Engineer: A tryptophan sits in a loop near the end of our target, a phage tail assembly chaperone-like domain-containing protein from Desulfovibrio. The binder is a nanobody, numbered sequentially along its chain.

Target: MAARASRLRAARDALLAATDKFMLADYPISSAELVEVKSYRQMLRDLPAQEGAPFDGGGDDTPWPAIPQL

Starting nanobody: QVQLQESGGGLVQAGGSLRLSCAASGRTLSYAAMGWFRQAPGKEREFVAAINFIGGSTKYVDSVKGRFTISRDNSKNTVYLEMNSLKPEDTAVYYCGARRTAGRGLLEPDTYDYWGQGTQVTVSS

Here is the predicted structure of the unmutated complex.
Amino acid sequence: MAARASRLRAARDALLAATDKFMLADYPISSAELVEVKSYRQMLRDLPAQEGAPFDGGGDDTPWPAIPQL
Amino acid sequence: QVQLQESGGGLVQAGGSLRLSCAASGRTLSYAAMGWFRQAPGKEREFVAAINFIGGSTKYVDSVKGRFTISRDNSKNTVYLEMNSLKPEDTAVYYCGARRTAGRGLLEPDTYDYWGQGTQVTVSS
């Protein structure tokens, strides 16, 4: 339980970090794309509080949100 | 736009080896999983192997287990299919597919969002 929760948060944090560049003020991203990235980031932040979390701790049974098409 | 380009196909004798590559091109792309499928003439597209980019789990069709290895290069957004001990039955066009969603459904082509044009693999006896 605790180990699975820790793994889920670590994996989720890595995915958040991969999108940090899109939050930079001078990054060349459209307004529509930025909305999608922000929505994806929010779904990642909410994932550990979802019903059923921590799932399998970030594995195949974790309901990862779809990565935005950029 | 997402563009996938397969390479590494060709003609090889039975028992030989090939290494297929699938490289993403275009704007910065992030996939949740990638897979290889193959299609022989007159047959439906068949699952071969897939890898989840989140967690790193792999799946293989039974007929290639122990002979084929799927791997990825994080720095290049590239997946590879190392094919050893090739048999004439492996002859097909090999397609690379990519998904925005990780996890279940890797065996199902309908779950893949993007496809390459394919690369021919021909194994002669």
């Amino acid at each position: 339980m605790a180990a699975r929760a820790s793994r889920l948060r670590a994996a989720r944090d890595a995915l958040l970090a991969a999108t940090d560049k899109f939050m930079l003020a001078d990054y060349p991203i459209s307004s529509a794309e930025l909305v999608e990235v922000k929505s994806y980031r929010q779904m990642l932040r909410d994932l550990p509080a979802q019903e059923g979390a921590p799932f399998d701790g970030g594995g195949d049974d974790t309901p990862w949100p779809a990565i935005p098409q950029l | 736009q997402v563009q996938l380009q397969e390479s590494g196909g060709g003609l090889v004798q039975a028992g030989g080896s090939l290494r297929l590559s699938c490289a993403a091109s275009g704007r910065t792309l992030s996939y949740a999983a990638m897979g290889w499928f193959r299609q022989a003439p007159g047959k439906e597209r068949e699952f071969v192997a897939a890898i989840n980019f989140i967690g790193g789990s792999t799946k293989y069709v039974d007929s290639v287990k122990g002979r084929f290895t799927i791997s990825r290069d994080n720095s290049k957004n590239t997946v590879y299919l190392e094919m050893n001990s090739l048999k004439p039955e492996d002859t097909a066009v090999y397609y690379c597919g990519a998904r925005r969603t990780a996890g279940r459904g890797l065996l199902e082509p309908d779950t893949y969002d993007y496809w390459g044009q394919g690369t021919q693999v021909t194994v002669s006896s």

Analyst: That tryptophan is the target's W64, and the binder's I54 rests against it and target L15. All structures and binding effects here come from prediction, not from experiment. Each trial is compared with the reference, the best design so far.

Engineer: What do T28D in CDR1 and N52H in CDR2 do?

Analyst: The pair is predicted to bind worse, with no reliable pose. Binder T28 only grazes target K21 and Y27, while N52 hydrogen-bonds to target D60. Histidine may disturb that bond, but either change could be responsible.

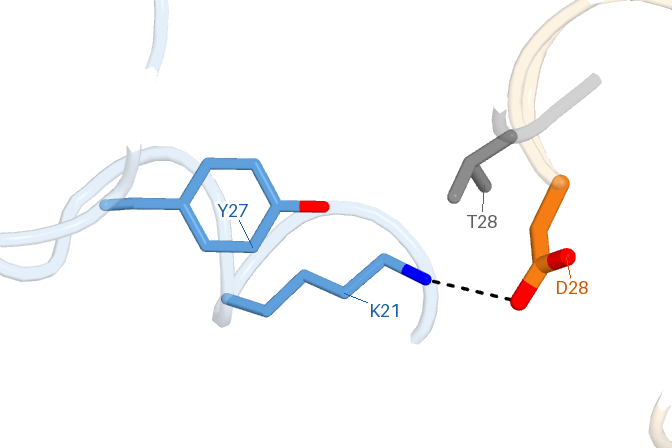
T28D near target K21 and Y27, with the old side chain gray, the new one orange and target residues blue. These views use one predicted model apiece and draw its polar contacts as dashes; the text counts only contacts that most of the models share.

Engineer: And R99A with T101S, in CDR3?

Analyst: Predicted binding is worse, again without a dependable pose. Binder R99 has no steady contact and T101 just brushes target W64 and A66, so contacts don't explain it.

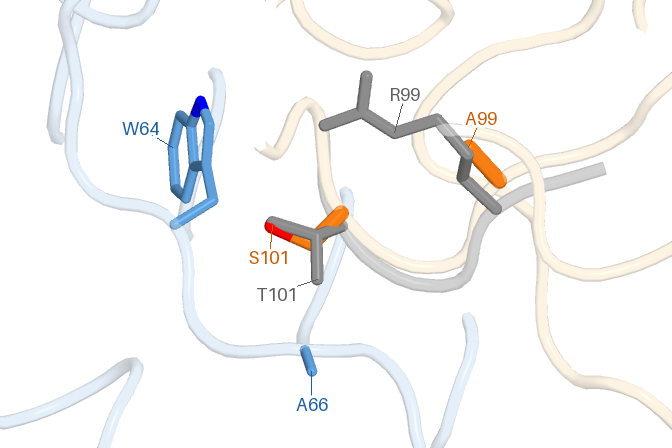
T101S and R99A, with target W64 and A66.

Engineer: What about S30G in CDR1 with R104H in CDR3?

Analyst: This design is predicted to bind better and becomes the reference. Histidine trades arginine's salt bridge with target D61 for a hydrogen bond, and packs against target D60. Position 30 skims target I67 either way. Binder A32 loses its packing on I67, and K59 its salt bridge with D60. Histidine's compact ring may fit well, though glycine could contribute.

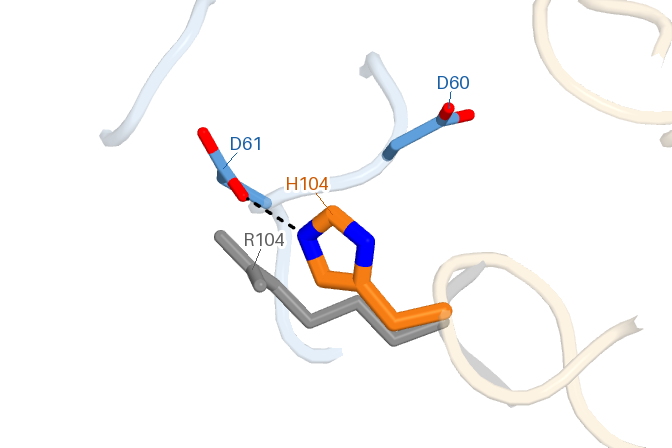
R104H beside target D60 and D61.

Engineer: Y31V, in CDR1?

Analyst: It is predicted to bind far worse, and no trustworthy pose emerges. Tyrosine hardly reaches target I67, so its ring may instead support the binder's loop.

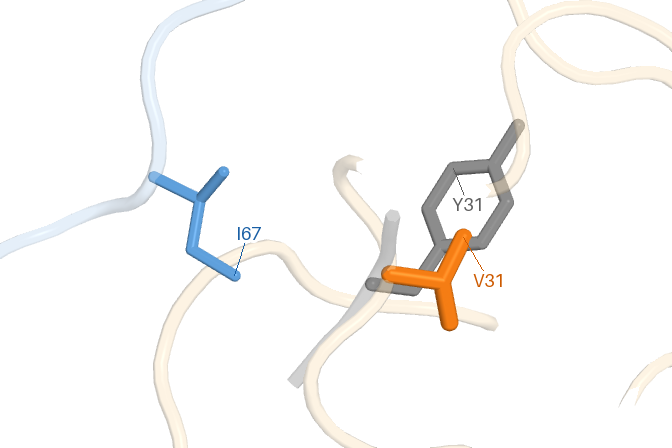
Y31V near target I67.

Engineer: How does Y114L fare in CDR3?

Analyst: Predicted binding is about the same, so the reference stays. Tyrosine packs against and hydrogen-bonds to target Q69, whereas leucine makes no lasting contact. Those interactions seem dispensable here.

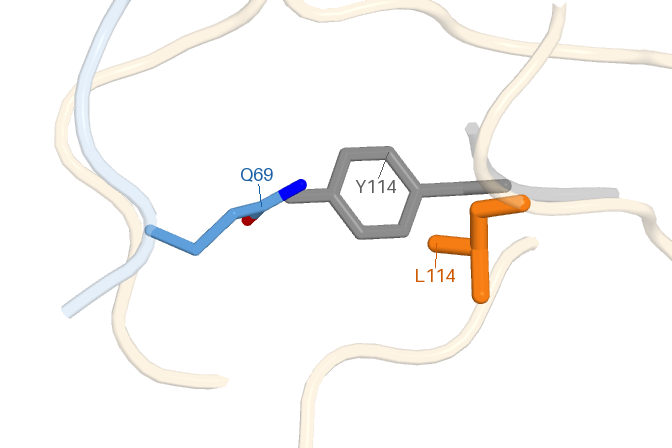
Y114L near target Q69.

Engineer: And A32L in CDR1?

Analyst: The design is predicted to bind about equally well, and alanine stays. Leucine packs against target I67, which alanine only grazes, and binder T101 gains contact with target A66. The extra bulk brings no evident benefit.

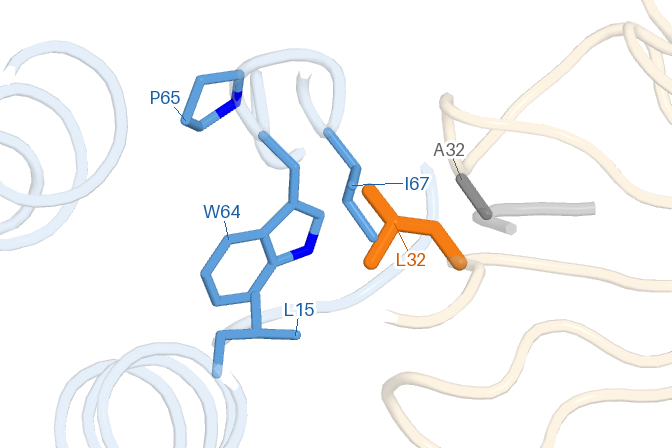
A32L among target L15, W64, P65 and I67.

Engineer: What happens with R27N in CDR1 plus S57I in CDR2?

Analyst: Together they are predicted to bind worse. Binder R27 bonds to the backbone of target P28 and forms a salt bridge with target E33. Asparagine instead bonds to the target backbone at P68 and L70 and lies against Q69. Isoleucine loses serine's hydrogen bond to target D60, a plausible cost, though other contacts shift too and neither change is isolated.

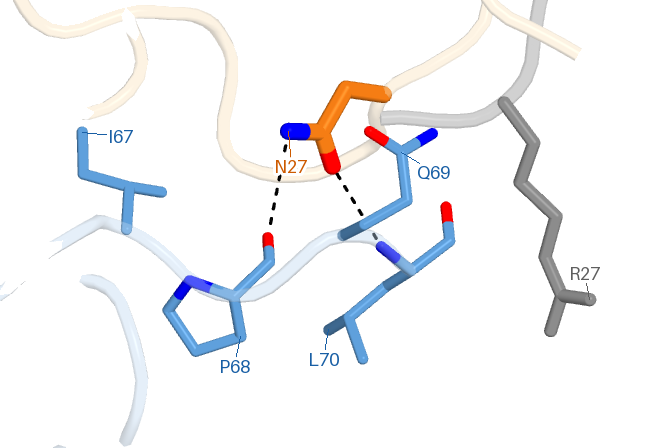
R27N with target I67, P68, Q69 and L70, the old binder laid onto the new pose.

Engineer: I54M, in CDR2?

Analyst: Methionine is predicted to bind worse. It keeps isoleucine's contacts with target L15 and W64 and adds I67, but binder H104 stops packing on target D60. A shorter, branched side chain may seat the binder better.

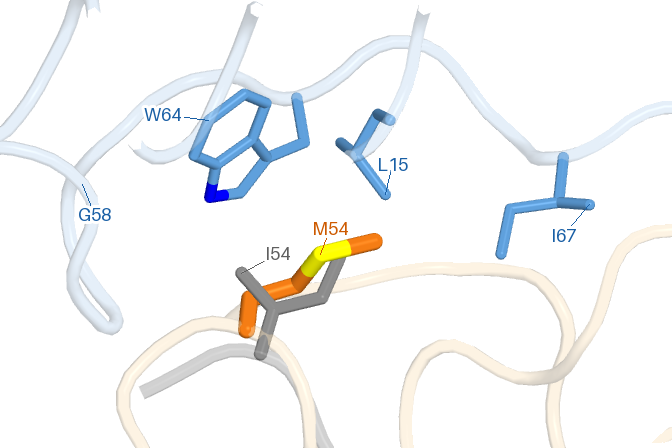
I54M among target L15, G58, W64 and I67.

Engineer: What about S57R?

Analyst: Binding is predicted to be worse, although serine's hydrogen bond to target D60 becomes a salt bridge. Taken with the isoleucine variant, this suggests a place for a small polar group.

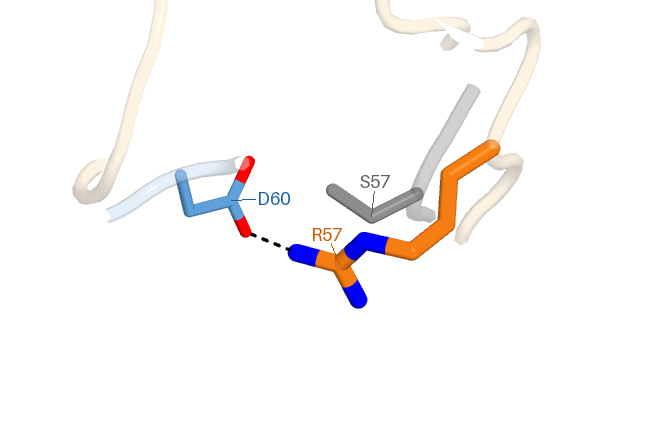
S57R beside target D60.

Engineer: And R27M?

Analyst: This one is predicted to bind better, making it the new reference. Methionine gives up arginine's links to target P28 and E33 and packs on target I67 and Q69. Binder T28 gains packing on target F22 and a bond to the L70 backbone, while binder L29 reaches target A18. A nonpolar side chain apparently helps CDR1 settle onto this largely hydrophobic surface.

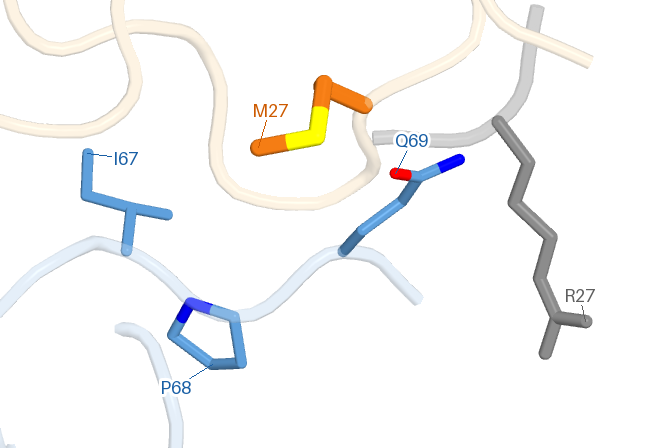
R27M with target I67, P68 and Q69, the old binder laid onto the new pose.

Engineer: How about L29M, also in CDR1?

Analyst: It is predicted to bind worse. Leucine nestles among target A18, T19, F22, I67, P68 and L70, and methionine exchanges A18 for Y40. Binder M27 loses target I67, and T28 packs on L70 instead of bonding to its backbone. The longer side chain may unsettle its neighbors.

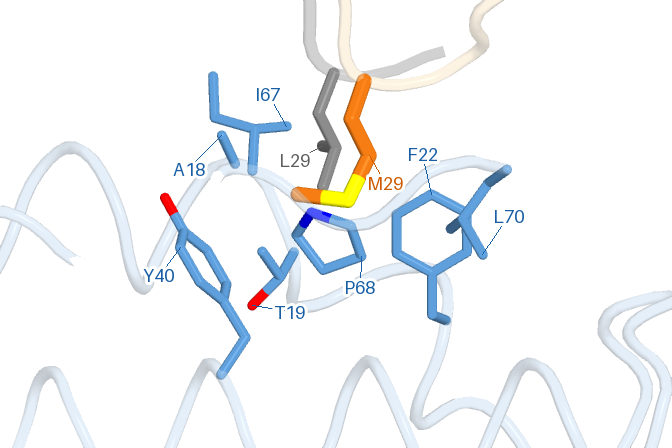
L29M among target A18, T19, F22, Y40, I67, P68 and L70.

Engineer: What does N52K do?

Analyst: Lysine is predicted to bind far worse. A salt bridge replaces the hydrogen bond to target D60. Despite new contacts elsewhere, binder M27 leaves target I67 and Q69, and L29 leaves A18. Accommodating lysine may pull CDR1 out of place.

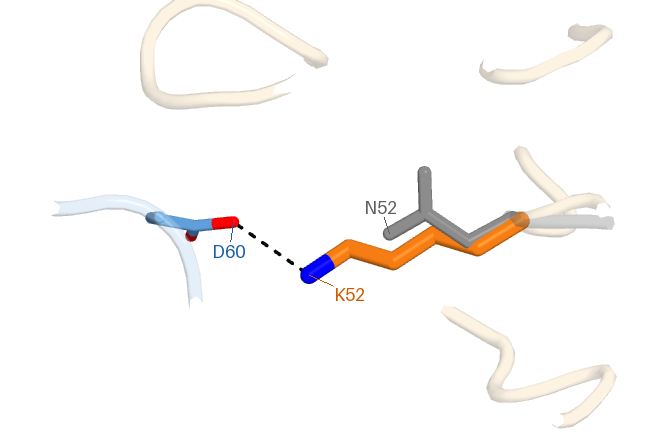
N52K beside target D60, the old binder laid onto the new pose.

Engineer: G103S with Y114K, both in CDR3?

Analyst: Predicted binding is far worse, with no credible pose. Binder G103 lies at the edge of target D60, and Y114 against Q69. Serine might strain the loop, or lysine's charge might be unwelcome; the trial can't separate them.

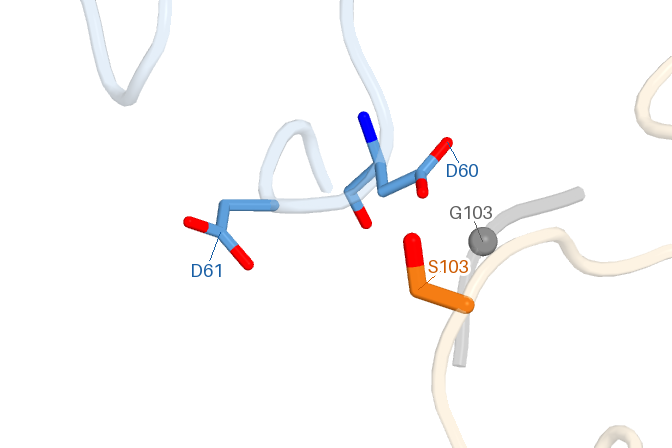
G103S near target D60 and D61, the variant laid onto the earlier design's pose.

Engineer: And Y31D with H104R?

Analyst: That combination is predicted to bind far worse. Aspartate, like tyrosine, only grazes target I67. Arginine restores the salt bridge with target D61 but lacks histidine's packing on D60, and binder M27 and T28 lose contacts. Both changes are suspects, given valine's result at 31.

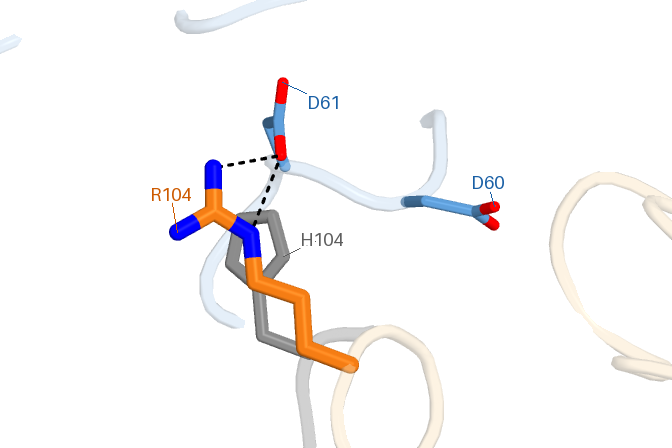
H104R beside target D60 and D61.

Engineer: What of T28A with Y114F?

Analyst: They are predicted to bind better, and both enter the reference. Alanine gives up threonine's packing on target F22 and its bond to the L70 backbone. Phenylalanine still lies against target Q69, without the hydrogen bond. Lost contacts don't explain a gain, and neither change can be credited alone.

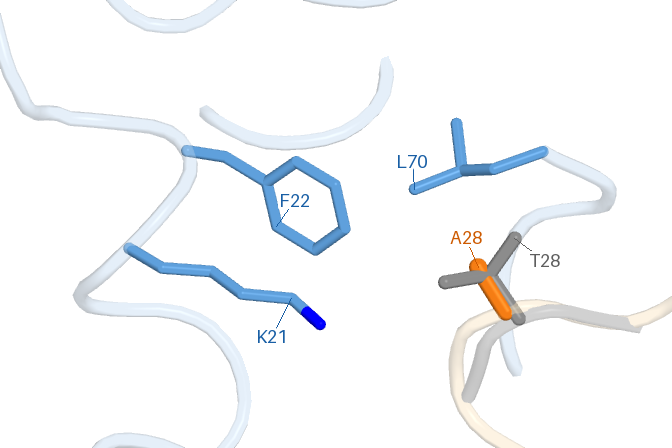
T28A near target K21, F22 and L70.

Engineer: M27R with H104R?

Analyst: Restoring both arginines is predicted to make binding far worse. Binder R27 touches target Q69 and bonds to the P68 backbone, but lacks methionine's contact with I67. R104 again bridges to target D61 without packing on D60, and binder L29 loses target A18. Close packing seems to suit these positions better than charge.

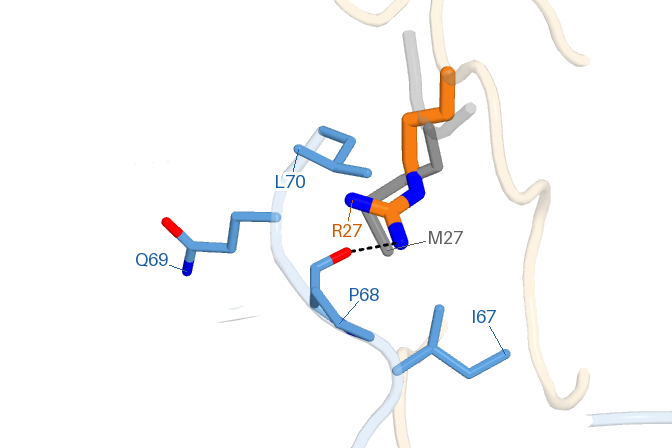
M27R with target I67, P68, Q69 and L70.

Engineer: Which design comes out best?

Analyst: The one carrying R27M, T28A, S30G, R104H and Y114F. It is predicted to bind far better than the start, with moderate confidence in the interface.

Final nanobody: QVQLQESGGGLVQAGGSLRLSCAASGMALGYAAMGWFRQAPGKEREFVAAINFIGGSTKYVDSVKGRFTISRDNSKNTVYLEMNSLKPEDTAVYYCGARRTAGHGLLEPDTYDFWGQGTQVTVSS

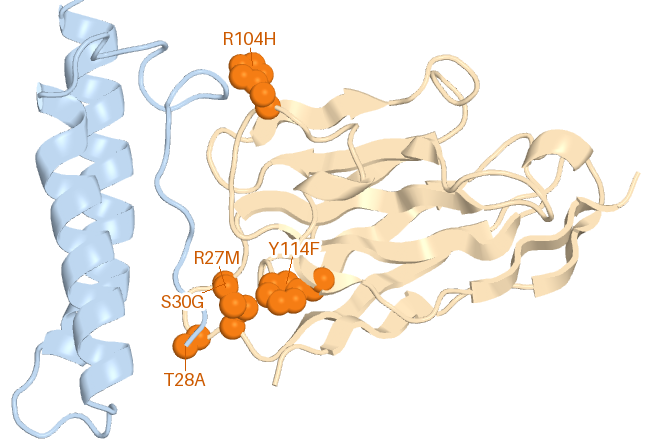
The final complex, with the target pale blue, the binder pale orange and side chains that differ from the start as orange spheres.

Engineer: So what does this target want?

Analyst: The predictions favor nonpolar packing: binder M27 on target I67 and Q69, branched L29 between the target's helix and its C-terminal stretch, and branched I54 on target L15 and W64. Binder R100, never varied, bonds to the target's I67 backbone. Around target D60 and D61, they favor compact polar residues: N52, S57 and, less cleanly isolated, H104. Binder position 32 accepts alanine or leucine, and 114 tolerates uncharged, mostly hydrophobic side chains.

They argue against replacing binder Y31, putting methionine at 29 or 54, or chasing salt bridges with long basic side chains at 27, 52, 57 and probably 104.